Interviewer: The target is a K channel tetramerization domain-containing protein: MSEERSMVNVLVNVCRFSTSRNTLLWDKSSFFSVLLSGRIPSCKDEEGAYFIDRDPTVFAFILNYLRTGELNLVGIDPVTLKNEAQFYGLDSLGF

The starting antibody Fv, numbered sequentially along each chain, is: VH: QVQLQQPGAELVKPGASVKLSCKASGYTFTNHNMHWVKQRPGRGLEWIGRINPRLGVAAYNEKFKSKATLQVDKPSSTAYMQLSSLTSEDSAVYYCARSNIDTGGAMDYWGQGTTLTVSS VL: QAVVTQESALTTSPGETVTLTCRSSTGAVTERRWANWVQEKPDHLFTGLIGGTSNRLPGVPARFSGSLIGDKAALTITGGQTEDEAIYFCALRYKDVTVFGGGTKLTVL

The two are predicted to dock like this:
Amino acid sequence: MSEERSMVNVLVNVCRFSTSRNTLLWDKSSFFSVLLSGRIPSCKDEEGAYFIDRDPTVFAFILNYLRTGELNLVGIDPVTLKNEAQFYGLDSLGF
Amino acid sequence: QVQLQQPGAELVKPGASVKLSCKASGYTFTNHNMHWVKQRPGRGLEWIGRINPRLGVAAYNEKFKSKATLQVDKPSSTAYMQLSSLTSEDSAVYYCARSNIDTGGAMDYWGQGTTLTVSS
Amino acid sequence: QAVVTQESALTTSPGETVTLTCRSSTGAVTERRWANWVQEKPDHLFTGLIGGTSNRLPGVPARFSGSLIGDKAALTITGGQTEDEAIYFCALRYKDVTVFGGGTKLTVL
């Protein structure tokens, strides 16, 4: 079993998300490549979760897109989603 | 106005490495991804990869992973592509092109290309 | 490996409407392929036209439009001009990888 299926825990503000390494690395030019590389002095908690000081509600939309390749804009402000997608370095989320 | 400046030509020997440059001006360099594209006569365009200049990380076409390395220098607003172990199959015109999320990742502005000739 | 296919050549006349298509070997082209179109004119002059299937990029004349038609992405030039004679490439996105089509040479006679 490859490292790509290993579990990654992400703490976005106060919300915890669990996903696979492969899901986060869907776009290798994204922020998640930097986060998982260990090259930034990232805040990991004592349990090894990666900390992201951003809006967890928007992160949930982004994570679902990384999981499915589908983007559902219902219930989210497109400008807010665009700004967060830009922060995460996603190239293809376009509107 | 957006400009991407590339050297016009490079002549190198087989087996060597070369580092191609792309100097950006007219926009905030870190707000747009930079792509590299190969064009050979009669073979159309091949996407090599892209780099996020804010983050310094790249995505590659699998075909080019062992051939190309993408880098940026933020202070000079310059993107680089290093090509290693050059062969005649690497002789081509190489373009840089920018994109961002507003364009859906589309390459809106292109450099004029660098003609690379690999010859003994 | 996805293969992106375009007509090799098309001919039109000034004032006529022409449609170029872009097909994916993996199935129907959806909005998730983020189809984009690029124009190449002589002396390696590349210009982006359309991104995200239908969004006209800044400075691009209104006669250029993008859409999905059936299972394909399409670039339509409404009322073509002689200066539109060029090679047109589509590109489709597959996850974080971009794949170009073979290009369509448009001749305007």

Designer: All structures and binding effects here are predicted, not measured.

Interviewer: Do heavy-chain H:Arg54→Lys, H:Leu55→Tyr and H:Gly104→Ser, with light-chain L:Lys95→Arg, weaken the interaction?

Designer: No, the predicted interaction tightens, making this the parent. H:Tyr55 keeps leucine's packing against the target's Phe31 and Val34 and takes over H:Arg54's contacts with Phe87, including a backbone hydrogen bond. That may help, though no substitution is isolated.

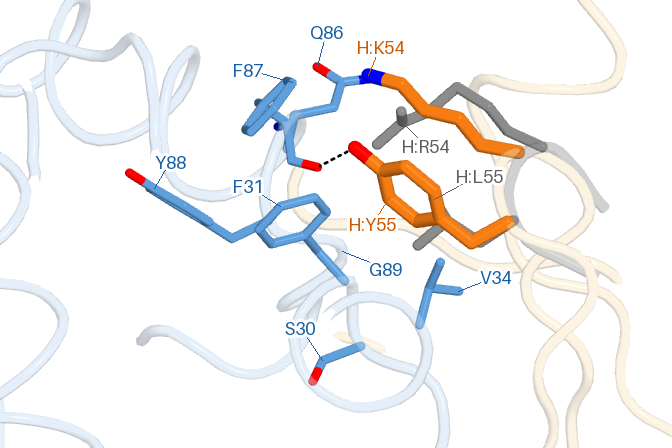
H:Leu55→Tyr and H:Arg54→Lys, old side chains gray and new orange, with target Phe31, Val34 and Phe87 in blue. Here and below, any dashes link polar atoms that lie close in one sampled model; the description keeps to bonds found in a majority of the models.

Interviewer: Does binding survive H:Val57→Ile, H:Gly105→Ala, L:Arg95→Tyr and L:Asp96→Asn intact?

Designer: No, predicted binding weakens sharply. In the parent, H:Gly105 and L:Asp96 hydrogen-bond to the target backbone at Asp91 and Lys28, respectively. The variant cannot be placed reliably, so what breaks is unclear.

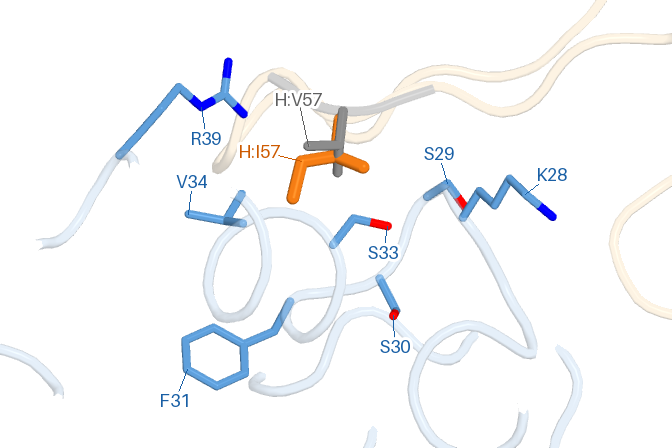
H:Val57→Ile overlaid on the parent's pose, near target Ser29, Ser33 and Val34.

Interviewer: Should I worry about H:Arg50→Asn with H:Tyr55→Arg?

Designer: Yes, binding is predicted to worsen greatly. No dependable pose emerges, but charged arginine probably suits the target's hydrophobic Phe31 and Val34 less than tyrosine does.

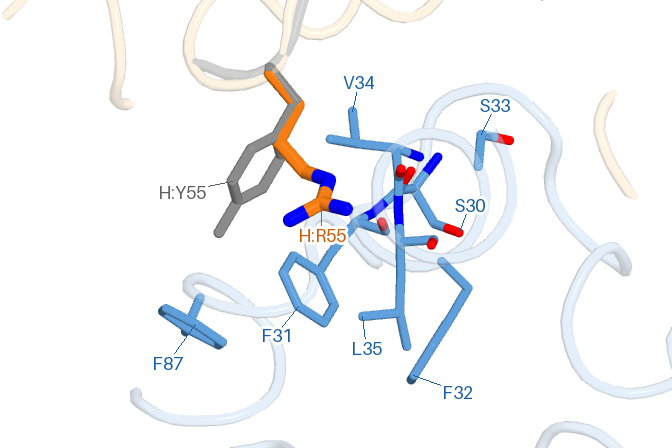
H:Tyr55→Arg overlaid on the parent's pose, near target Phe31 and Val34.

Interviewer: Do H:Arg50→Leu, H:Ser104→Asn and H:Gly105→Ala weaken the interaction?

Designer: Yes, in the model they do. H:Leu50 cannot keep the salt bridge to target Asp27, and H:Ala105 rests against Asp91 without glycine's backbone hydrogen bond. Either loss could contribute.

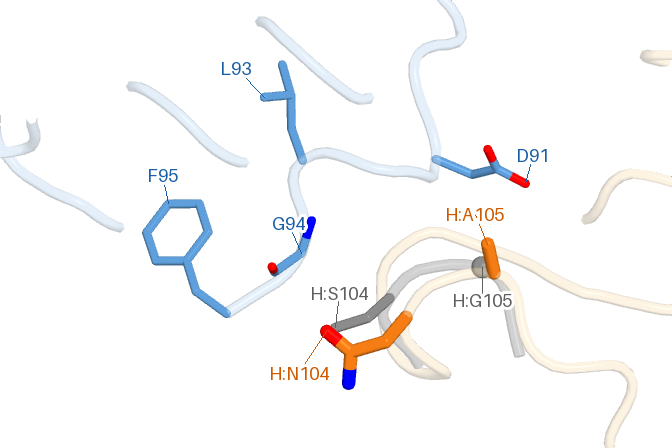
H:Ser104→Asn and H:Gly105→Ala beside target Asp91 and Gly94.

Interviewer: Does binding survive H:Lys54→Asn, H:Tyr55→Leu, H:Ser104→Gly and L:Leu57→Phe?

Designer: It is predicted to weaken substantially. H:Leu55 still meets target Phe31 but loses Val34 and Phe87, suggesting tyrosine's reach matters. H:Gly104 gains a backbone bond to Asp91, while H:Ser99 loses its bond there.

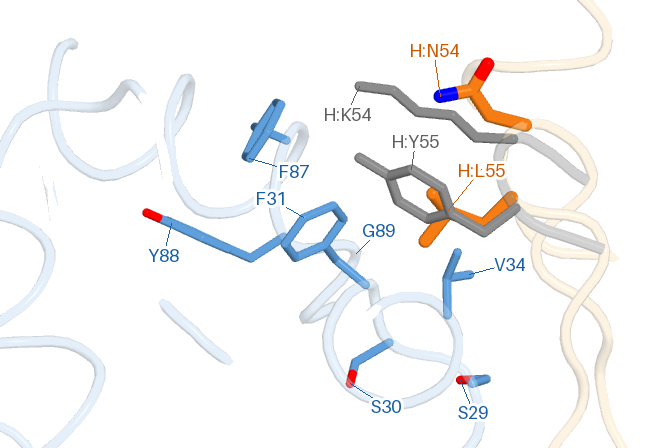
H:Tyr55→Leu and H:Lys54→Asn beside target Phe31, Val34 and Phe87.

Interviewer: Should H:Tyr55→Phe, H:Asn100→Arg, L:Arg32→His and L:Tyr94→Leu worry me?

Designer: Yes, expect much poorer binding. Lacking the hydroxyl, H:Phe55 cannot hydrogen-bond to the target's Phe87 backbone, and H:Ile101 loses its packing against Lys82, Leu93 and Phe95. A new bond from L:His32 to Glu70 apparently cannot compensate.

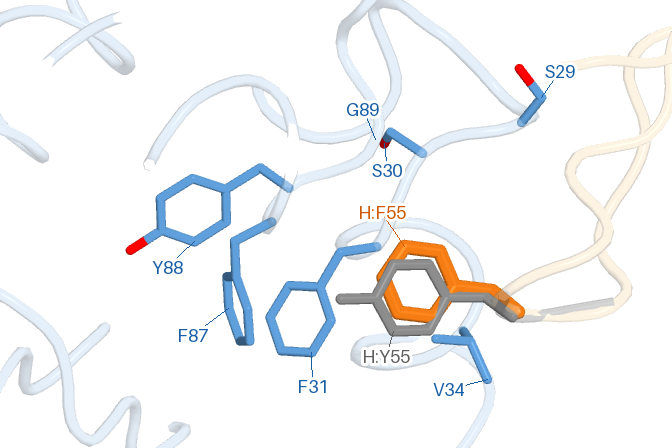
H:Tyr55→Phe beside target Phe31, Val34 and Phe87.

Interviewer: Do H:Arg50→Thr, H:Ala59→Gln and L:Trp34→Ser loosen the interaction?

Designer: No, the modelled interaction is essentially unaffected, and the parent stays. Arginine's salt bridge to target Asp27 disappears, as do tryptophan's contacts with Tyr65 and Ser92, so neither large side chain seems indispensable.

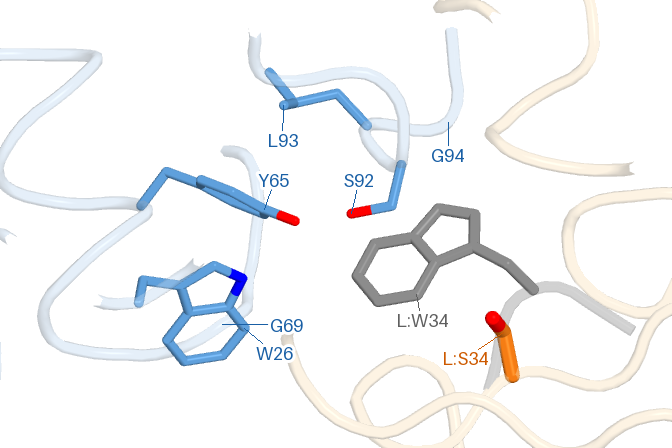
L:Trp34→Ser beside target Tyr65 and Ser92.

Interviewer: Does binding survive H:Gly56→Ala and L:Trp34→Met intact?

Designer: Yes, and it is predicted to improve, so both carry forward. H:Ala56 grazes target Arg39, while L:Met34 keeps the packing against Ser92 but gives up the hydrogen bond there and the Tyr65 contact. These contacts don't explain the gain.

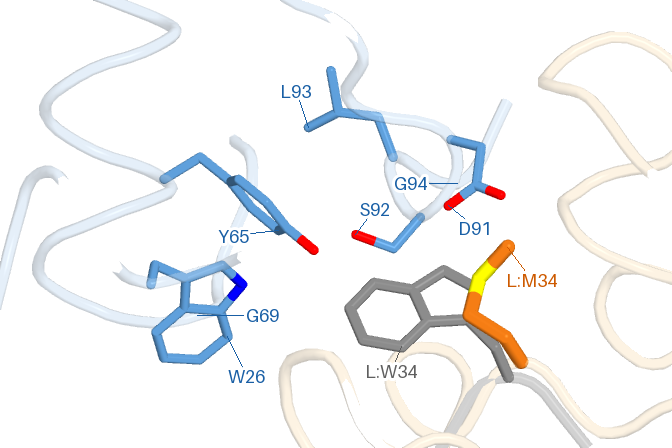
L:Trp34→Met beside target Tyr65 and Ser92.

Interviewer: Should I fear for binding with H:Lys54→Leu, H:Tyr55→Thr, H:Val57→Met and H:Gly105→Leu?

Designer: Yes, the prediction is far worse, with no trustworthy pose. Threonine may be too short to span the target's Phe31, Val34 and Phe87 as tyrosine does, and H:Leu105 may crowd Asp91.

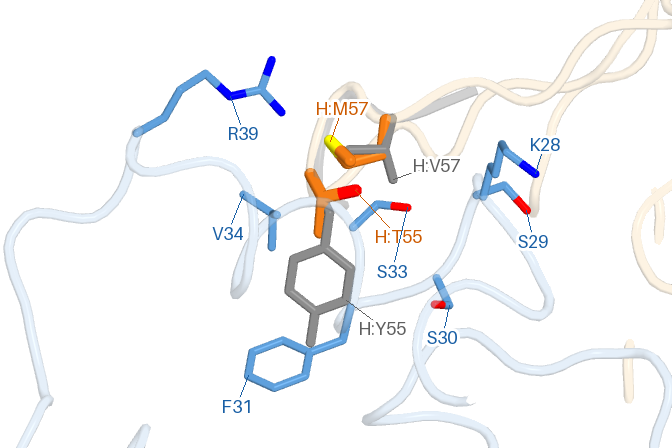
H:Val57→Met and H:Tyr55→Thr overlaid on the parent's pose, near target Phe31, Ser33 and Val34.

Interviewer: Do H:Arg50→Thr, H:Val57→Ala and L:Asn55→Lys weaken the interaction?

Designer: No, the computed interaction tightens, and this becomes the parent. H:Thr50 gives up the salt bridge to target Asp27, H:Ala57 retains only Ser29, and L:Lys55 brushes Phe95. The benefit may be indirect: H:Ser104 now bonds to the Leu93 backbone, L:Arg93 meets Ser92, and L:Tyr94 lies against Trp26.

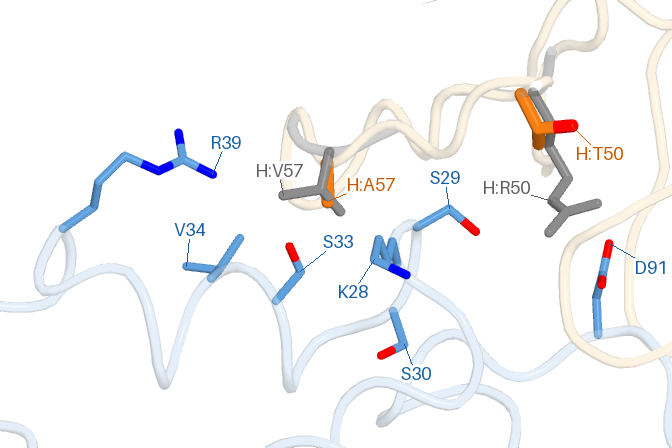
H:Val57→Ala and H:Arg50→Thr beside target Ser29, Ser33 and Val34.

Interviewer: Does binding come through L:Arg32→Thr and L:Asp96→Lys intact?

Designer: No, it is predicted to weaken. L:Lys96 replaces a like-charge pairing with salt bridges to target Asp27 and Asp91, but L:Arg93 loses its own bridge to Asp27, perhaps through competition. L:Thr32 also drops arginine's bond to the Thr68 backbone.

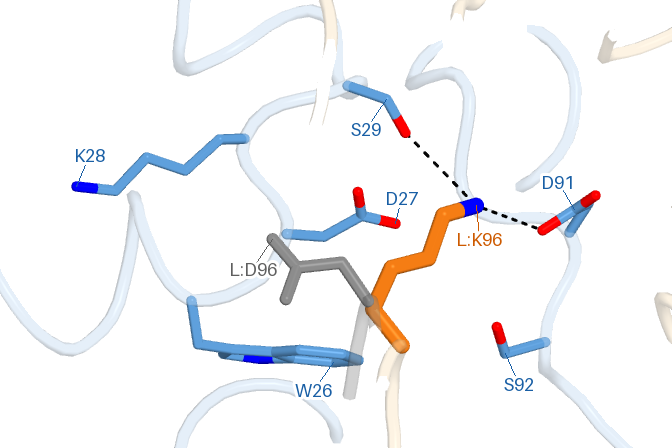
L:Asp96→Lys beside target Asp27 and Asp91.

Interviewer: Should I worry about H:Asp102→Thr with H:Gly105→Pro?

Designer: Yes, modelled binding falls steeply. Neutral threonine loses the salt bridge to target Lys82. Proline, rigid and lacking an amide hydrogen, loses the backbone bond to Asp91. Neighbouring H:Ser99 and H:Ile101 shed contacts too, suggesting a disturbed loop.

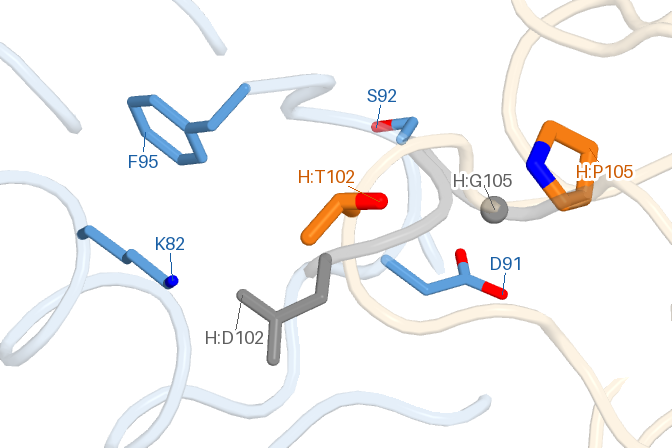
H:Asp102→Thr and H:Gly105→Pro beside target Lys82 and Asp91.

Interviewer: Do H:Ala57→Leu, H:Ile101→Val, H:Ser104→Asp and L:Arg93→Lys weaken the interaction?

Designer: Yes, the predicted loss is large. The shorter H:Val101 misses target Phe95, and L:Lys93 bridges only Asp91, where arginine's broader charged group also reaches Asp27. Extra packing from H:Leu57 and hydrogen bonds from H:Asp104 apparently don't offset this.

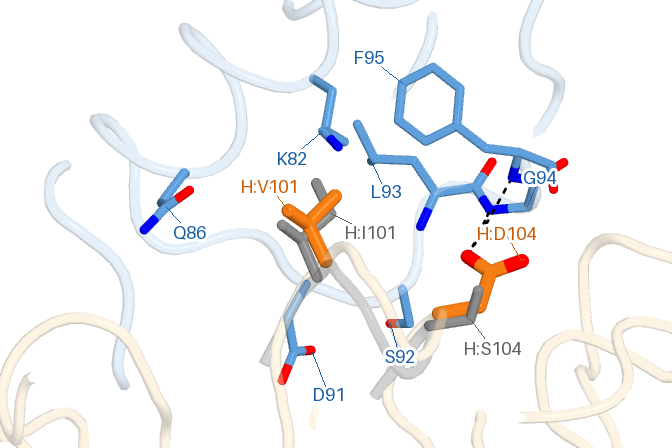
H:Ile101→Val and H:Ser104→Asp beside target Lys82, Leu93 and Phe95.

Interviewer: Does binding survive H:Asp102→Gln and H:Gly105→His intact?

Designer: No, it is expected to weaken greatly. Histidine hydrogen-bonds to target Asp91 and Leu93, but H:Asn33 loses its Asp91 bond and glutamine forfeits the Lys82 salt bridge. Both charge and fit may matter here.

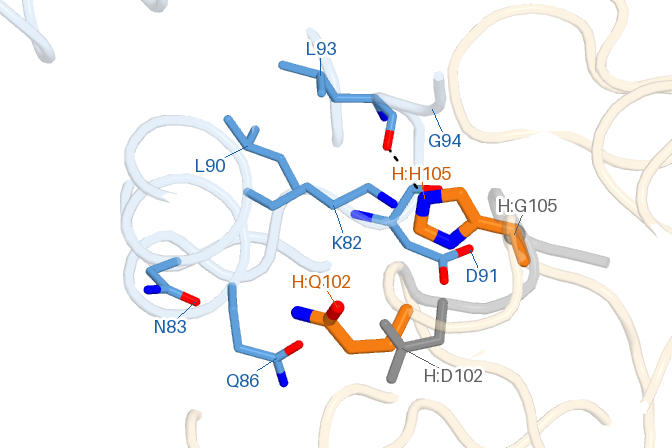
H:Gly105→His and H:Asp102→Gln beside target Lys82, Asp91 and Leu93.

Interviewer: Are H:Ala59→Pro, H:Ile101→Val, H:Gly105→Ala and L:Asp96→Pro cause for worry?

Designer: Yes, predicted binding is far poorer. H:Val101 trades target Phe95 for Ala85, H:Ala105 loses the Asp91 backbone bond, and L:Pro96 lets go of Asp27 and Lys28. The damage may be shared.

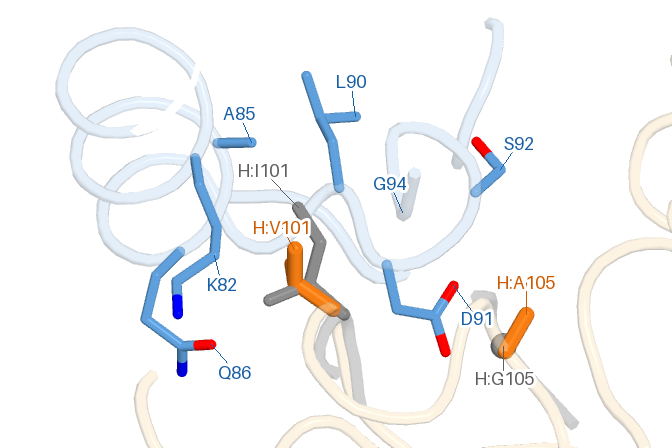
H:Ile101→Val and H:Gly105→Ala beside target Lys82, Ala85 and Asp91.

Interviewer: Do H:Asn100→His, H:Ser104→Arg, L:Arg93→Thr and L:Asp96→Glu weaken the interaction?

Designer: Yes, severely, by prediction. The pose is too uncertain to read, but threonine cannot reproduce L:Arg93's salt bridges to target Asp27 and Asp91, a plausible cost.

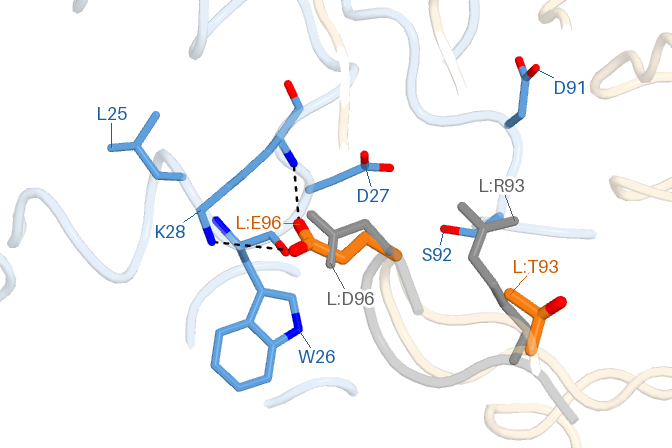
L:Asp96→Glu and L:Arg93→Thr overlaid on the parent's pose, near target Asp27 and Asp91.

Interviewer: Which design comes out best?

Designer: The parent from round ten, predicted to bind far better than the start, with a confidently modelled interface: VH: QVQLQQPGAELVKPGASVKLSCKASGYTFTNHNMHWVKQRPGRGLEWIGTINPKYAAAAYNEKFKSKATLQVDKPSSTAYMQLSSLTSEDSAVYYCARSNIDTSGAMDYWGQGTTLTVSS VL: QAVVTQESALTTSPGETVTLTCRSSTGAVTERRMANWVQEKPDHLFTGLIGGTSKRLPGVPARFSGSLIGDKAALTITGGQTEDEAIYFCALRYRDVTVFGGGTKLTVL

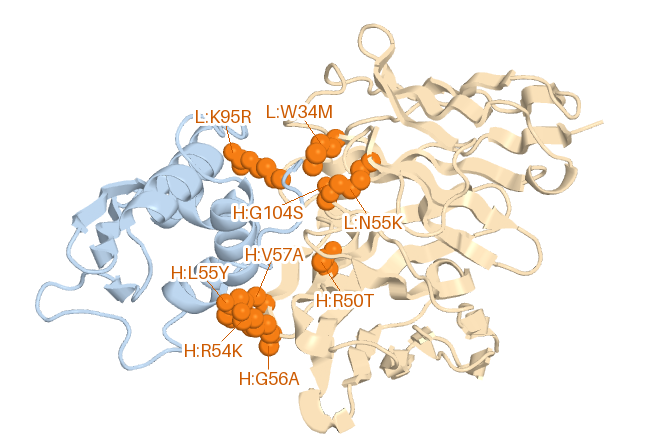
The final complex, target pale blue and binder pale orange, with substituted side chains as orange spheres.

Interviewer: What does this target want from a binder?

Designer: The predictions favor polar partners around target Asp91: hydrogen bonds from H:Asn33, H:Ser99 and the H:Gly105 backbone, plus L:Arg93 bridging it and Asp27. They favor tyrosine at H:55, covering Phe31 and Val34 while bonding to Phe87's backbone, isoleucine at H:101 reaching Phe95, and an acid at H:102 facing Lys82. Small residues serve at H:50, H:56, H:57 and H:104, as does methionine at L:34.

They disfavor enlarging H:Gly105, neutralizing H:Asp102, shortening H:Ile101, or replacing H:Tyr55, L:Arg93 or L:Asp96, even though that aspartate sits near the target's Asp27. Since every round combines substitutions, each preference remains an inference.